Interviewer: The target is the transcription regulator PadR N-terminal domain-containing protein from Brevibacterium aurantiacum: MAPRRPNEDEEWLDARIESWVETYKKSMLTPAILALIAEHQPAGIATITDALTQRTGWQITERGLYRNVKRLQDSGFIANTDVNAPRTGAKRKELSLTKIGKEFLAGITDNFIELPDK

The starting nanobody, numbered sequentially like the target, is: QVQLVESGGGLVQTGGSLRLSCAASGRTSYIIVMGWFRQAPGKEREFVSSIEWFVGITFYANSVKGRFTISRDNAKNTVYLQMNSLKAEDTAVYYCAAGHAGLLAGSNADAYNYWGQGTQVTVSS

A model of the two together, with the target as the first chain:
């Protein structure tokens, strides 16, 4: 196999870095969603979608996020609460973490592997 | 590909406070973790604090826990280090660092790919 030219090596490495970063973002989607809900709750799905996009640069739609939120809700980690708008009284649905959802997020973060302090 | 610019260093009295900032530019989509290291004269560079960009999990060296707080502003690609109750031993050049090694970056300086120029913090009594 011929070795890559210098420009091709840089482009290849950049592609590998981008691929790794995308894989990392996907693997962290669940804890990121839970953390954003904990930070913004009570919050509508649009708020969480915007926050996730800004934090990650990942172009996720509200529909795509909703599927992930529904899975977490079905597992008992997220509650969807009806609230009334203060001035109109119109109902809207807002997300929050359940007690078990808070414990799940804490369990994930407690098990993050980091090199110890020297 | 990622440039880091620190600011906020200076001279402060023991017990005082300073807030450091580090703004990232360039290919900021490569950033998974940002953090702070410091180096006092004649000593090796040591870890101070880091924040995982995606989830927001923070890490602190034991020597700064309870006194320093790391935070971030996603829209500005900027991290902050709020340093309270400063002590003489906090005197050092503080370096901002960023990387794409994820959780393994932690306290291991070799896992950070991009570094700022450093900003001097001097704590006098």
């Amino acid at each position: 196999m011929a070795p890559r030219r210098p420009n091709e090596d840089e482009e290849w490495l950049d592609a590998r870095i981008e691929s790794w970063v995308e894989t990392y973002k996907k693997s962290m989607l669940t804890p990121a969603i839970l953390a954003l809900i904990a930070e913004h709750q009570p919050a509508g799905i649009a708020t969480i979608t915007d926050a996730l996009t800004q934090r990650t640069g990942w172009q996720i739609t509200e529909r795509g996020l909703y599927r992930n939120v529904k899975r977490l809700q079905d597992s008992g980690f997220i509650a969807n609460t009806d609230v009334n708008a203060p001035r109109t009284g119109a109902k809207r649905k807002e997300l929050s973490l359940t007690k078990i959802g808070k414990e799940f997020l804490a369990g994930i973060t407690d098990n993050f592997i980091e090199l110890p302090d020297k | 590909q990622v440039q880091l610019v620190e600011s906020g260093g200076g001279l402060v009295q023991t017990g005082g406070s300073l807030r450091l900032s580090c703004a990232a530019s360039g290919r900021t989509s490569y950033i998974i973790v940002m953090g702070w290291f410091r180096q006092a004269p004649g000593k090796e560079r040591e870890f101070v604090s880091s924040i995982e960009w995606f989830v927001g999990i923070t890490f602190y060296a034991n020597s700064v826990k309870g006194r320093f707080t790391i935070s971030r502003d996603n829209a500005k690609n900027t991290v902050y280090l709020q340093m309270n109750s400063l002590k003489a031993e906090d005197t050092a050049v503080y370096y901002c660092a960023a990387g794409h090694a994820g959780l393994l970056a932690g306290s291991n300086a070799d896992a950070y790919n991009y570094w700022g120029q450093g900003t001097q913090v001097t704590v006098s009594s």

Designer: All structures and binding effects here come from computed models of the complex, not from measurements.

Interviewer: The first trial mutates the binder's serine 107 to arginine, in CDR3. What happens?

Designer: It is predicted to diminish binding. Ser107 only grazes the target's loop from Glu114 to Asp117. Arginine might seem suited to those acidic residues, but the variant has no reliable placement, perhaps because the long side chain lacks room.

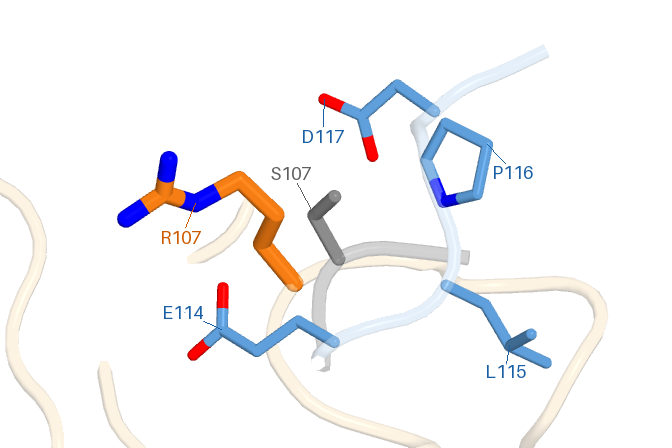
Serine 107 to arginine, with the old side chain gray, the new one orange and target residues Glu114 to Asp117 blue. Only one of the repeated predictions is pictured each time, with dashes for its possible hydrogen bonds; the text goes by what most predictions agree on, which may be fewer bonds.

Interviewer: What about tyrosine 30 to isoleucine, in CDR1?

Designer: That is predicted to be neutral, so the parent stays. Tyr30 hydrogen-bonds to the target's Asp14 and lies against Ile17 and Glu18, whereas isoleucine just brushes Glu18 and Val21. The tyrosine's contacts appear dispensable.

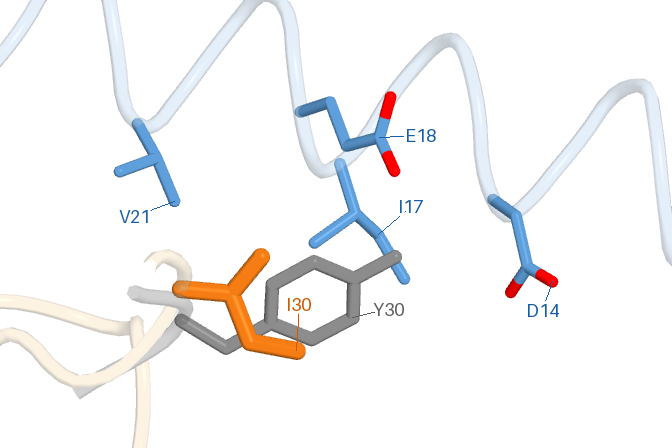
Tyrosine 30 to isoleucine, beside target Asp14, Ile17, Glu18 and Val21.

Interviewer: And tryptophan 53 to proline, in CDR2?

Designer: The mutation is computed to be unfavorable. Trp53 hardly reaches the target's Arg55, yet with proline the complex becomes uncertain. Proline restricts the backbone and may distort the loop.

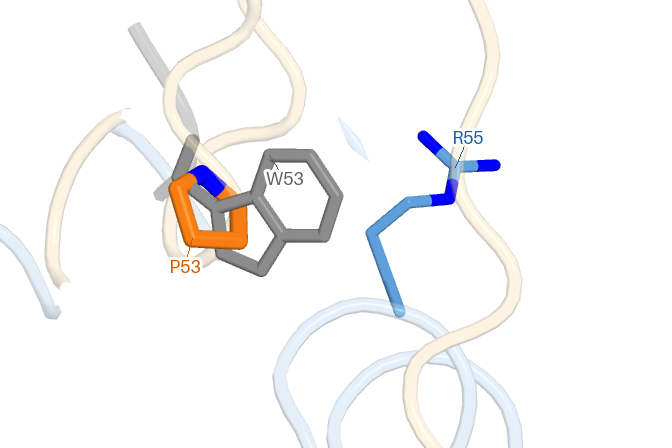
Tryptophan 53 to proline, beside target Arg55.

Interviewer: Suppose we combine arginine 27 to asparagine, phenylalanine 54 to leucine and leucine 103 to tryptophan?

Designer: Together they are predicted to be deleterious. In the parent, Arg27 skims the target's Asp14 and Glu18, Phe54 rests on Tyr24, Lys25 and Thr56, and Leu103 meets Phe112. The variant finds no dependable arrangement, and no single mutation can be blamed.

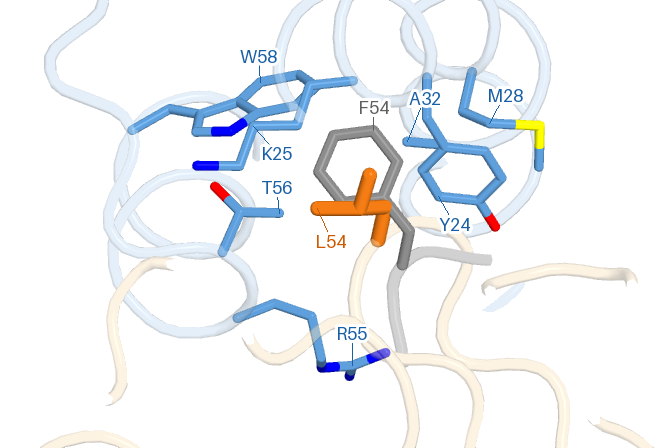
Phenylalanine 54 to leucine, with target residues including Tyr24, Lys25 and Thr56.

Interviewer: How about valine 55 to isoleucine, leucine 104 to glycine and glycine 106 to aspartate?

Designer: This set is predicted to diminish binding. Val55 nestles against the target's Met28, Pro31 and Ala32, Leu104 contacts Ile113, and Gly106 lies near Glu114. The new complex is unresolved. Lost hydrophobic contact, crowding or repulsion between acids could each contribute.

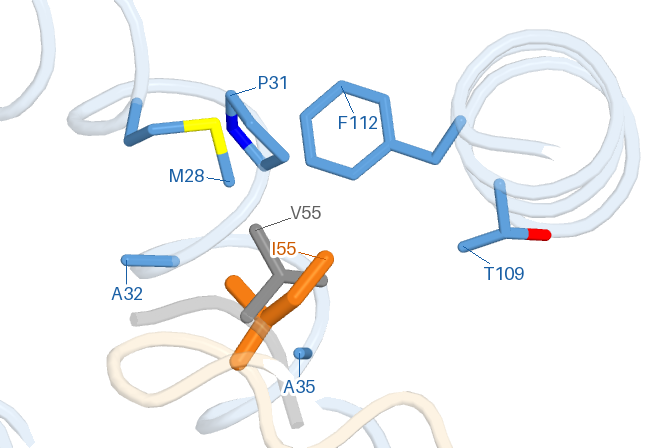
Valine 55 to isoleucine, with target residues including Met28, Pro31 and Ala32.

Interviewer: Next come tyrosine 30 to leucine, isoleucine 57 to leucine and histidine 100 to phenylalanine.

Designer: They are computed to be unfavorable. Besides Tyr30's contacts, the parent has Ile57 against the target's Thr109 and Phe112, while His100 touches Ile17 and makes a backbone hydrogen bond to Trp20. The variant cannot be placed with confidence, so contacts don't identify the cause.

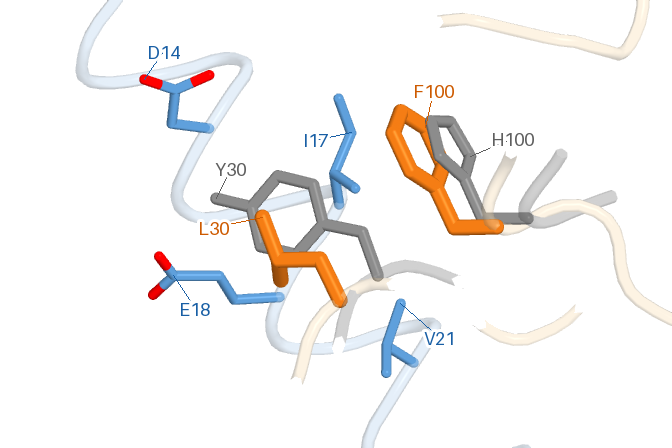
Tyrosine 30 to leucine and histidine 100 to phenylalanine, beside target Asp14, Ile17, Glu18 and Val21.

Interviewer: What of phenylalanine 59 to leucine, glycine 102 to aspartate and leucine 104 to phenylalanine?

Designer: The combination is predicted to be deleterious. Phe59 leans on the target's Glu114, Gly102 grazes Tyr24, and Leu104 meets Ile113. No trustworthy complex emerges afterward. Extra bulk and charge in CDR3 may fit poorly on this largely hydrophobic surface.

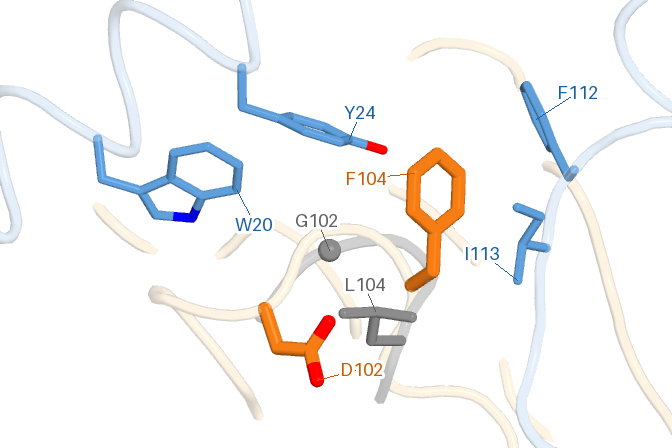
Leucine 104 to phenylalanine and glycine 102 to aspartate, laid onto the parent's pose beside target Trp20, Tyr24, Phe112 and Ile113.

Interviewer: And phenylalanine 54 to valine alone?

Designer: It is predicted to boost binding, and this becomes the parent. Valine keeps contact with the target's Tyr24, trades Lys25 and Thr56 for Met28, and forms a backbone hydrogen bond to Arg55. The binder's Val55 also gains a backbone bond to Arg55, and its Leu103 gains one to Tyr24, while Tyr30 switches to the backbone of the target's Asp14. The smaller side chain probably lets the loops settle closer.

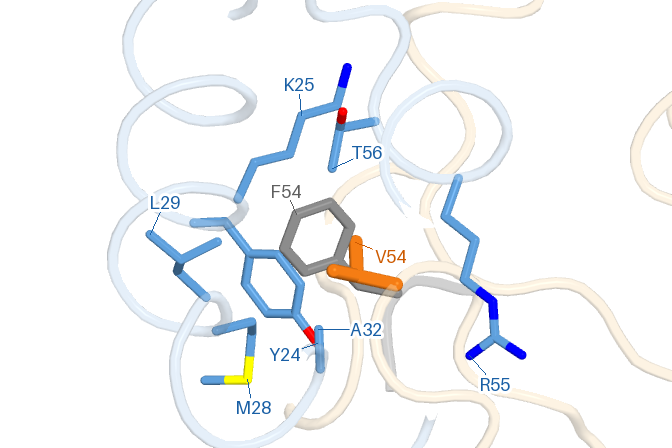
Phenylalanine 54 to valine, with target residues including Tyr24, Met28 and Arg55.

Interviewer: Now take alanine 101 to arginine, glycine 102 to aspartate and serine 107 to asparagine.

Designer: These are predicted to diminish binding sharply. Ala101 lightly touches the target's Trp20, Tyr24 and Leu115, Gly102 skims Tyr24, and Ser107 now has a backbone hydrogen bond to Glu114. All three grow, and the binder's position becomes uncertain, which suggests space is tight.

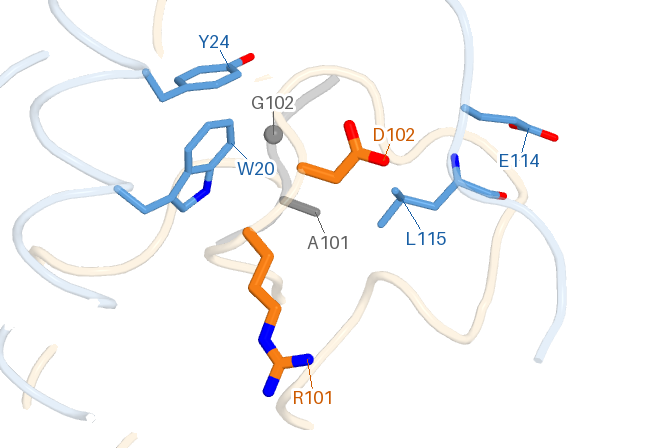
Alanine 101 to arginine and glycine 102 to aspartate, laid onto the parent's pose beside target Trp20, Tyr24, Glu114 and Leu115.

Interviewer: What does leucine 103 to glycine do?

Designer: It is computed to be strongly unfavorable. Leu103 bonds through its backbone to the target's Tyr24 and rests on Phe112, while glycine holds no lasting contact. The binder's Leu104 shifts from Trp20 to Phe112, its Glu52 stops packing against Tyr24, and its Val54 loses the bond to Arg55. A side chain here may help steady the loop.

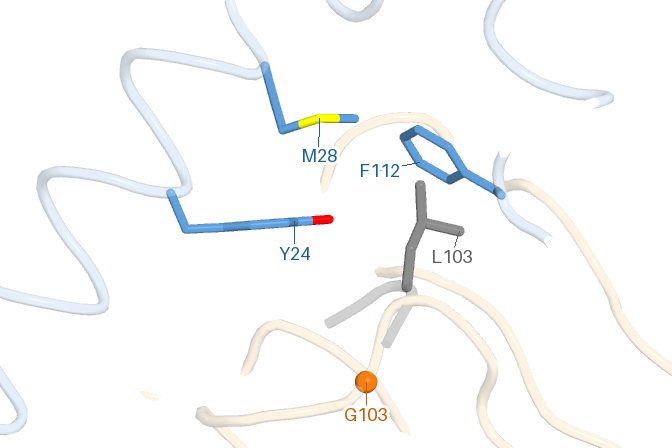
Leucine 103 to glycine, beside target Tyr24, Met28 and Phe112.

Interviewer: And histidine 100 to asparagine?

Designer: That is predicted to be highly deleterious. His100's contact with the target's Ile17 and backbone bond to Trp20 give way to an ill-defined complex. Asparagine could make the same backbone bond, so the histidine ring itself probably matters.

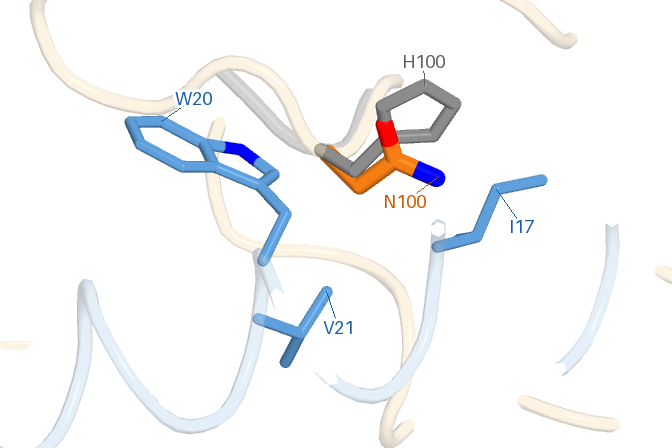
Histidine 100 to asparagine, beside target Ile17, Trp20 and Val21.

Interviewer: How does leucine 103 to threonine fare?

Designer: It is predicted to diminish binding. Threonine keeps neither of leucine's contacts with the target's Tyr24 and Phe112. The binder's framework Asn74 gains packing and a hydrogen bond at Arg55, but its Val54 loses its bond there. In this parent, the shorter, more polar residue seems to let the binder shift.

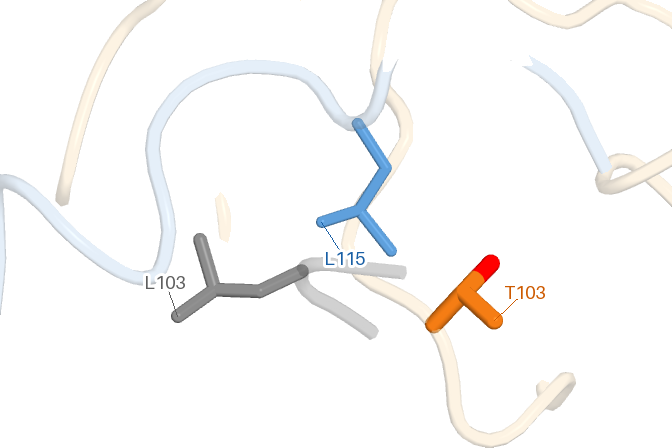
Leucine 103 to threonine, with the old binder laid onto the new pose beside target Leu115.

Interviewer: What about isoleucine 57 to tyrosine, serine 107 to histidine and asparagine 108 to histidine?

Designer: The set is computed to be very unfavorable. Ile57 sits on the target's Thr109 and Phe112, Ser107 bonds to Glu114, and Asn108 bonds to the backbone of Leu115 and Pro116 while touching Asp117. No convincing arrangement remains, possibly because the rings crowd that stretch of the target.

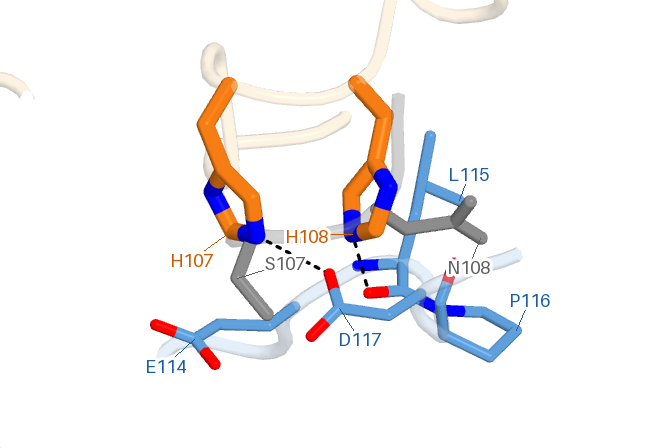
Asparagine 108 to histidine and serine 107 to histidine, beside target Glu114 to Asp117.

Interviewer: And isoleucine 32 to valine, in CDR1?

Designer: The effect is predicted to be neutral, and the parent is kept. Both residues contact the target's Tyr24, but valine exchanges Val21 for Lys25, and the binder's Leu104 loses Trp20. A smaller hydrophobic residue seems tolerated.

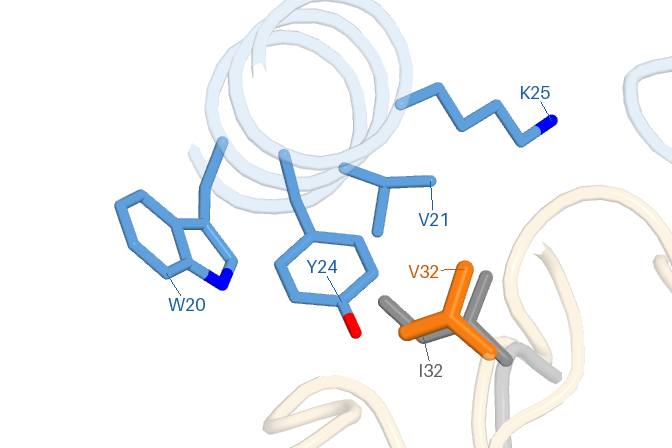
Isoleucine 32 to valine, beside target Trp20, Val21, Tyr24 and Lys25.

Interviewer: Suppose tyrosine 30 to isoleucine, tryptophan 53 to glutamine and leucine 103 to threonine come together?

Designer: They are predicted to be beneficial, and all three enter the parent. Ile30 gives up tyrosine's contacts and only brushes the target's Glu18 and Val21, while the binder's Arg27 gains a salt bridge with Glu18. Gln53, like tryptophan, just reaches the target's Arg55. Thr103 this time preserves the backbone bond to Tyr24 and the contact with Phe112, though the binder's Asn108 loses its bond to Leu115.

Interviewer: Which mutation deserves the credit?

Designer: We cannot tell. In earlier single trials, Ile30 is computed to be neutral and Thr103 unfavorable, and Gln53 is never isolated. Their effects appear to depend on context.

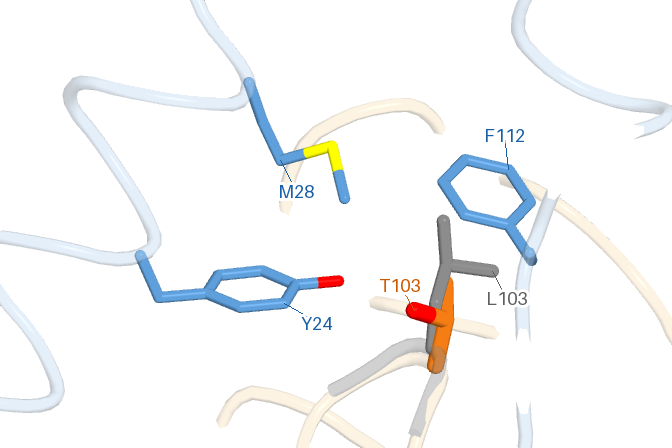
Leucine 103 to threonine, beside target Tyr24, Met28 and Phe112.

Interviewer: What about isoleucine 32 to leucine?

Designer: It is predicted to boost binding and is carried forward. Leucine retains the target's Val21 and Tyr24 and adds Lys25. The binder's Ile30 now settles against Ile17 and Val21, and its Arg27 bonds to the backbone of Asp14, although its Ile57 loses Phe112. Leucine's branching, farther from the backbone, may fit this helix face better.

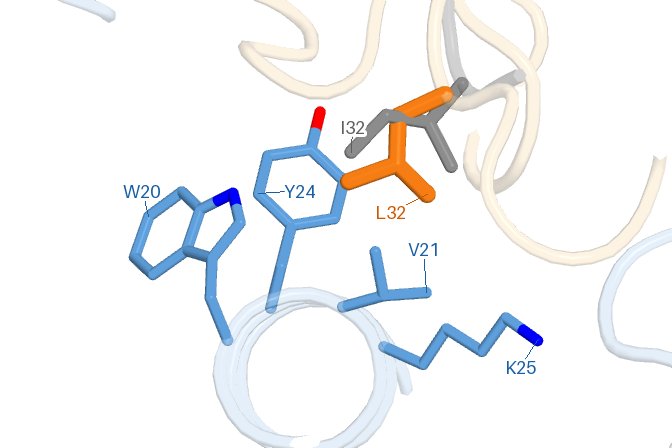
Isoleucine 32 to leucine, beside target Trp20, Val21, Tyr24 and Lys25.

Interviewer: Which design is best overall?

Designer: That one, carrying Ile30, Leu32, Gln53, Val54 and Thr103. It has a confidently modelled interface and is predicted to bind far better than the start: QVQLVESGGGLVQTGGSLRLSCAASGRTSIILVMGWFRQAPGKEREFVSSIEQVVGITFYANSVKGRFTISRDNAKNTVYLQMNSLKAEDTAVYYCAAGHAGTLAGSNADAYNYWGQGTQVTVSS

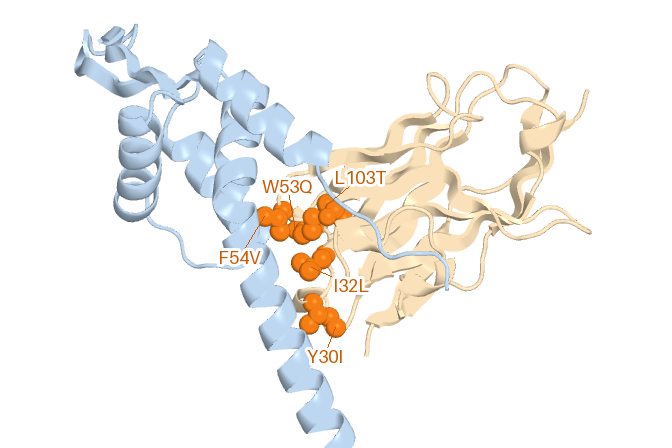
The final complex, with the target pale blue, the binder pale orange and side chains that differ from the start as orange spheres.

Interviewer: So what does this target want from a binder?

Designer: The predictions favor aliphatic side chains at binder positions 30, 32, 54 and 55, covering the target's helical surface from Ile17 to Pro31, especially around Tyr24. Polar contacts surround them. The binder's Arg27 pairs with Asp14 and Glu18, its Glu52 bonds to Tyr24, and its Gln53 and the backbone at 54 and 55 bond to Arg55.

In CDR3, they favor histidine at 100, leucine at 104 against the target's Trp20, Ile113 and Leu115, and asparagine at 108 bonding to the backbone of Pro116. Position 103 suits leucine or, in the right context, threonine against the target's Phe112.

They disfavor proline at binder position 53, asparagine at 100, glycine at 103 and arginine at 107. Larger or charged residues at 101, 102 and 106 also look best avoided, though that evidence comes only from combined mutations.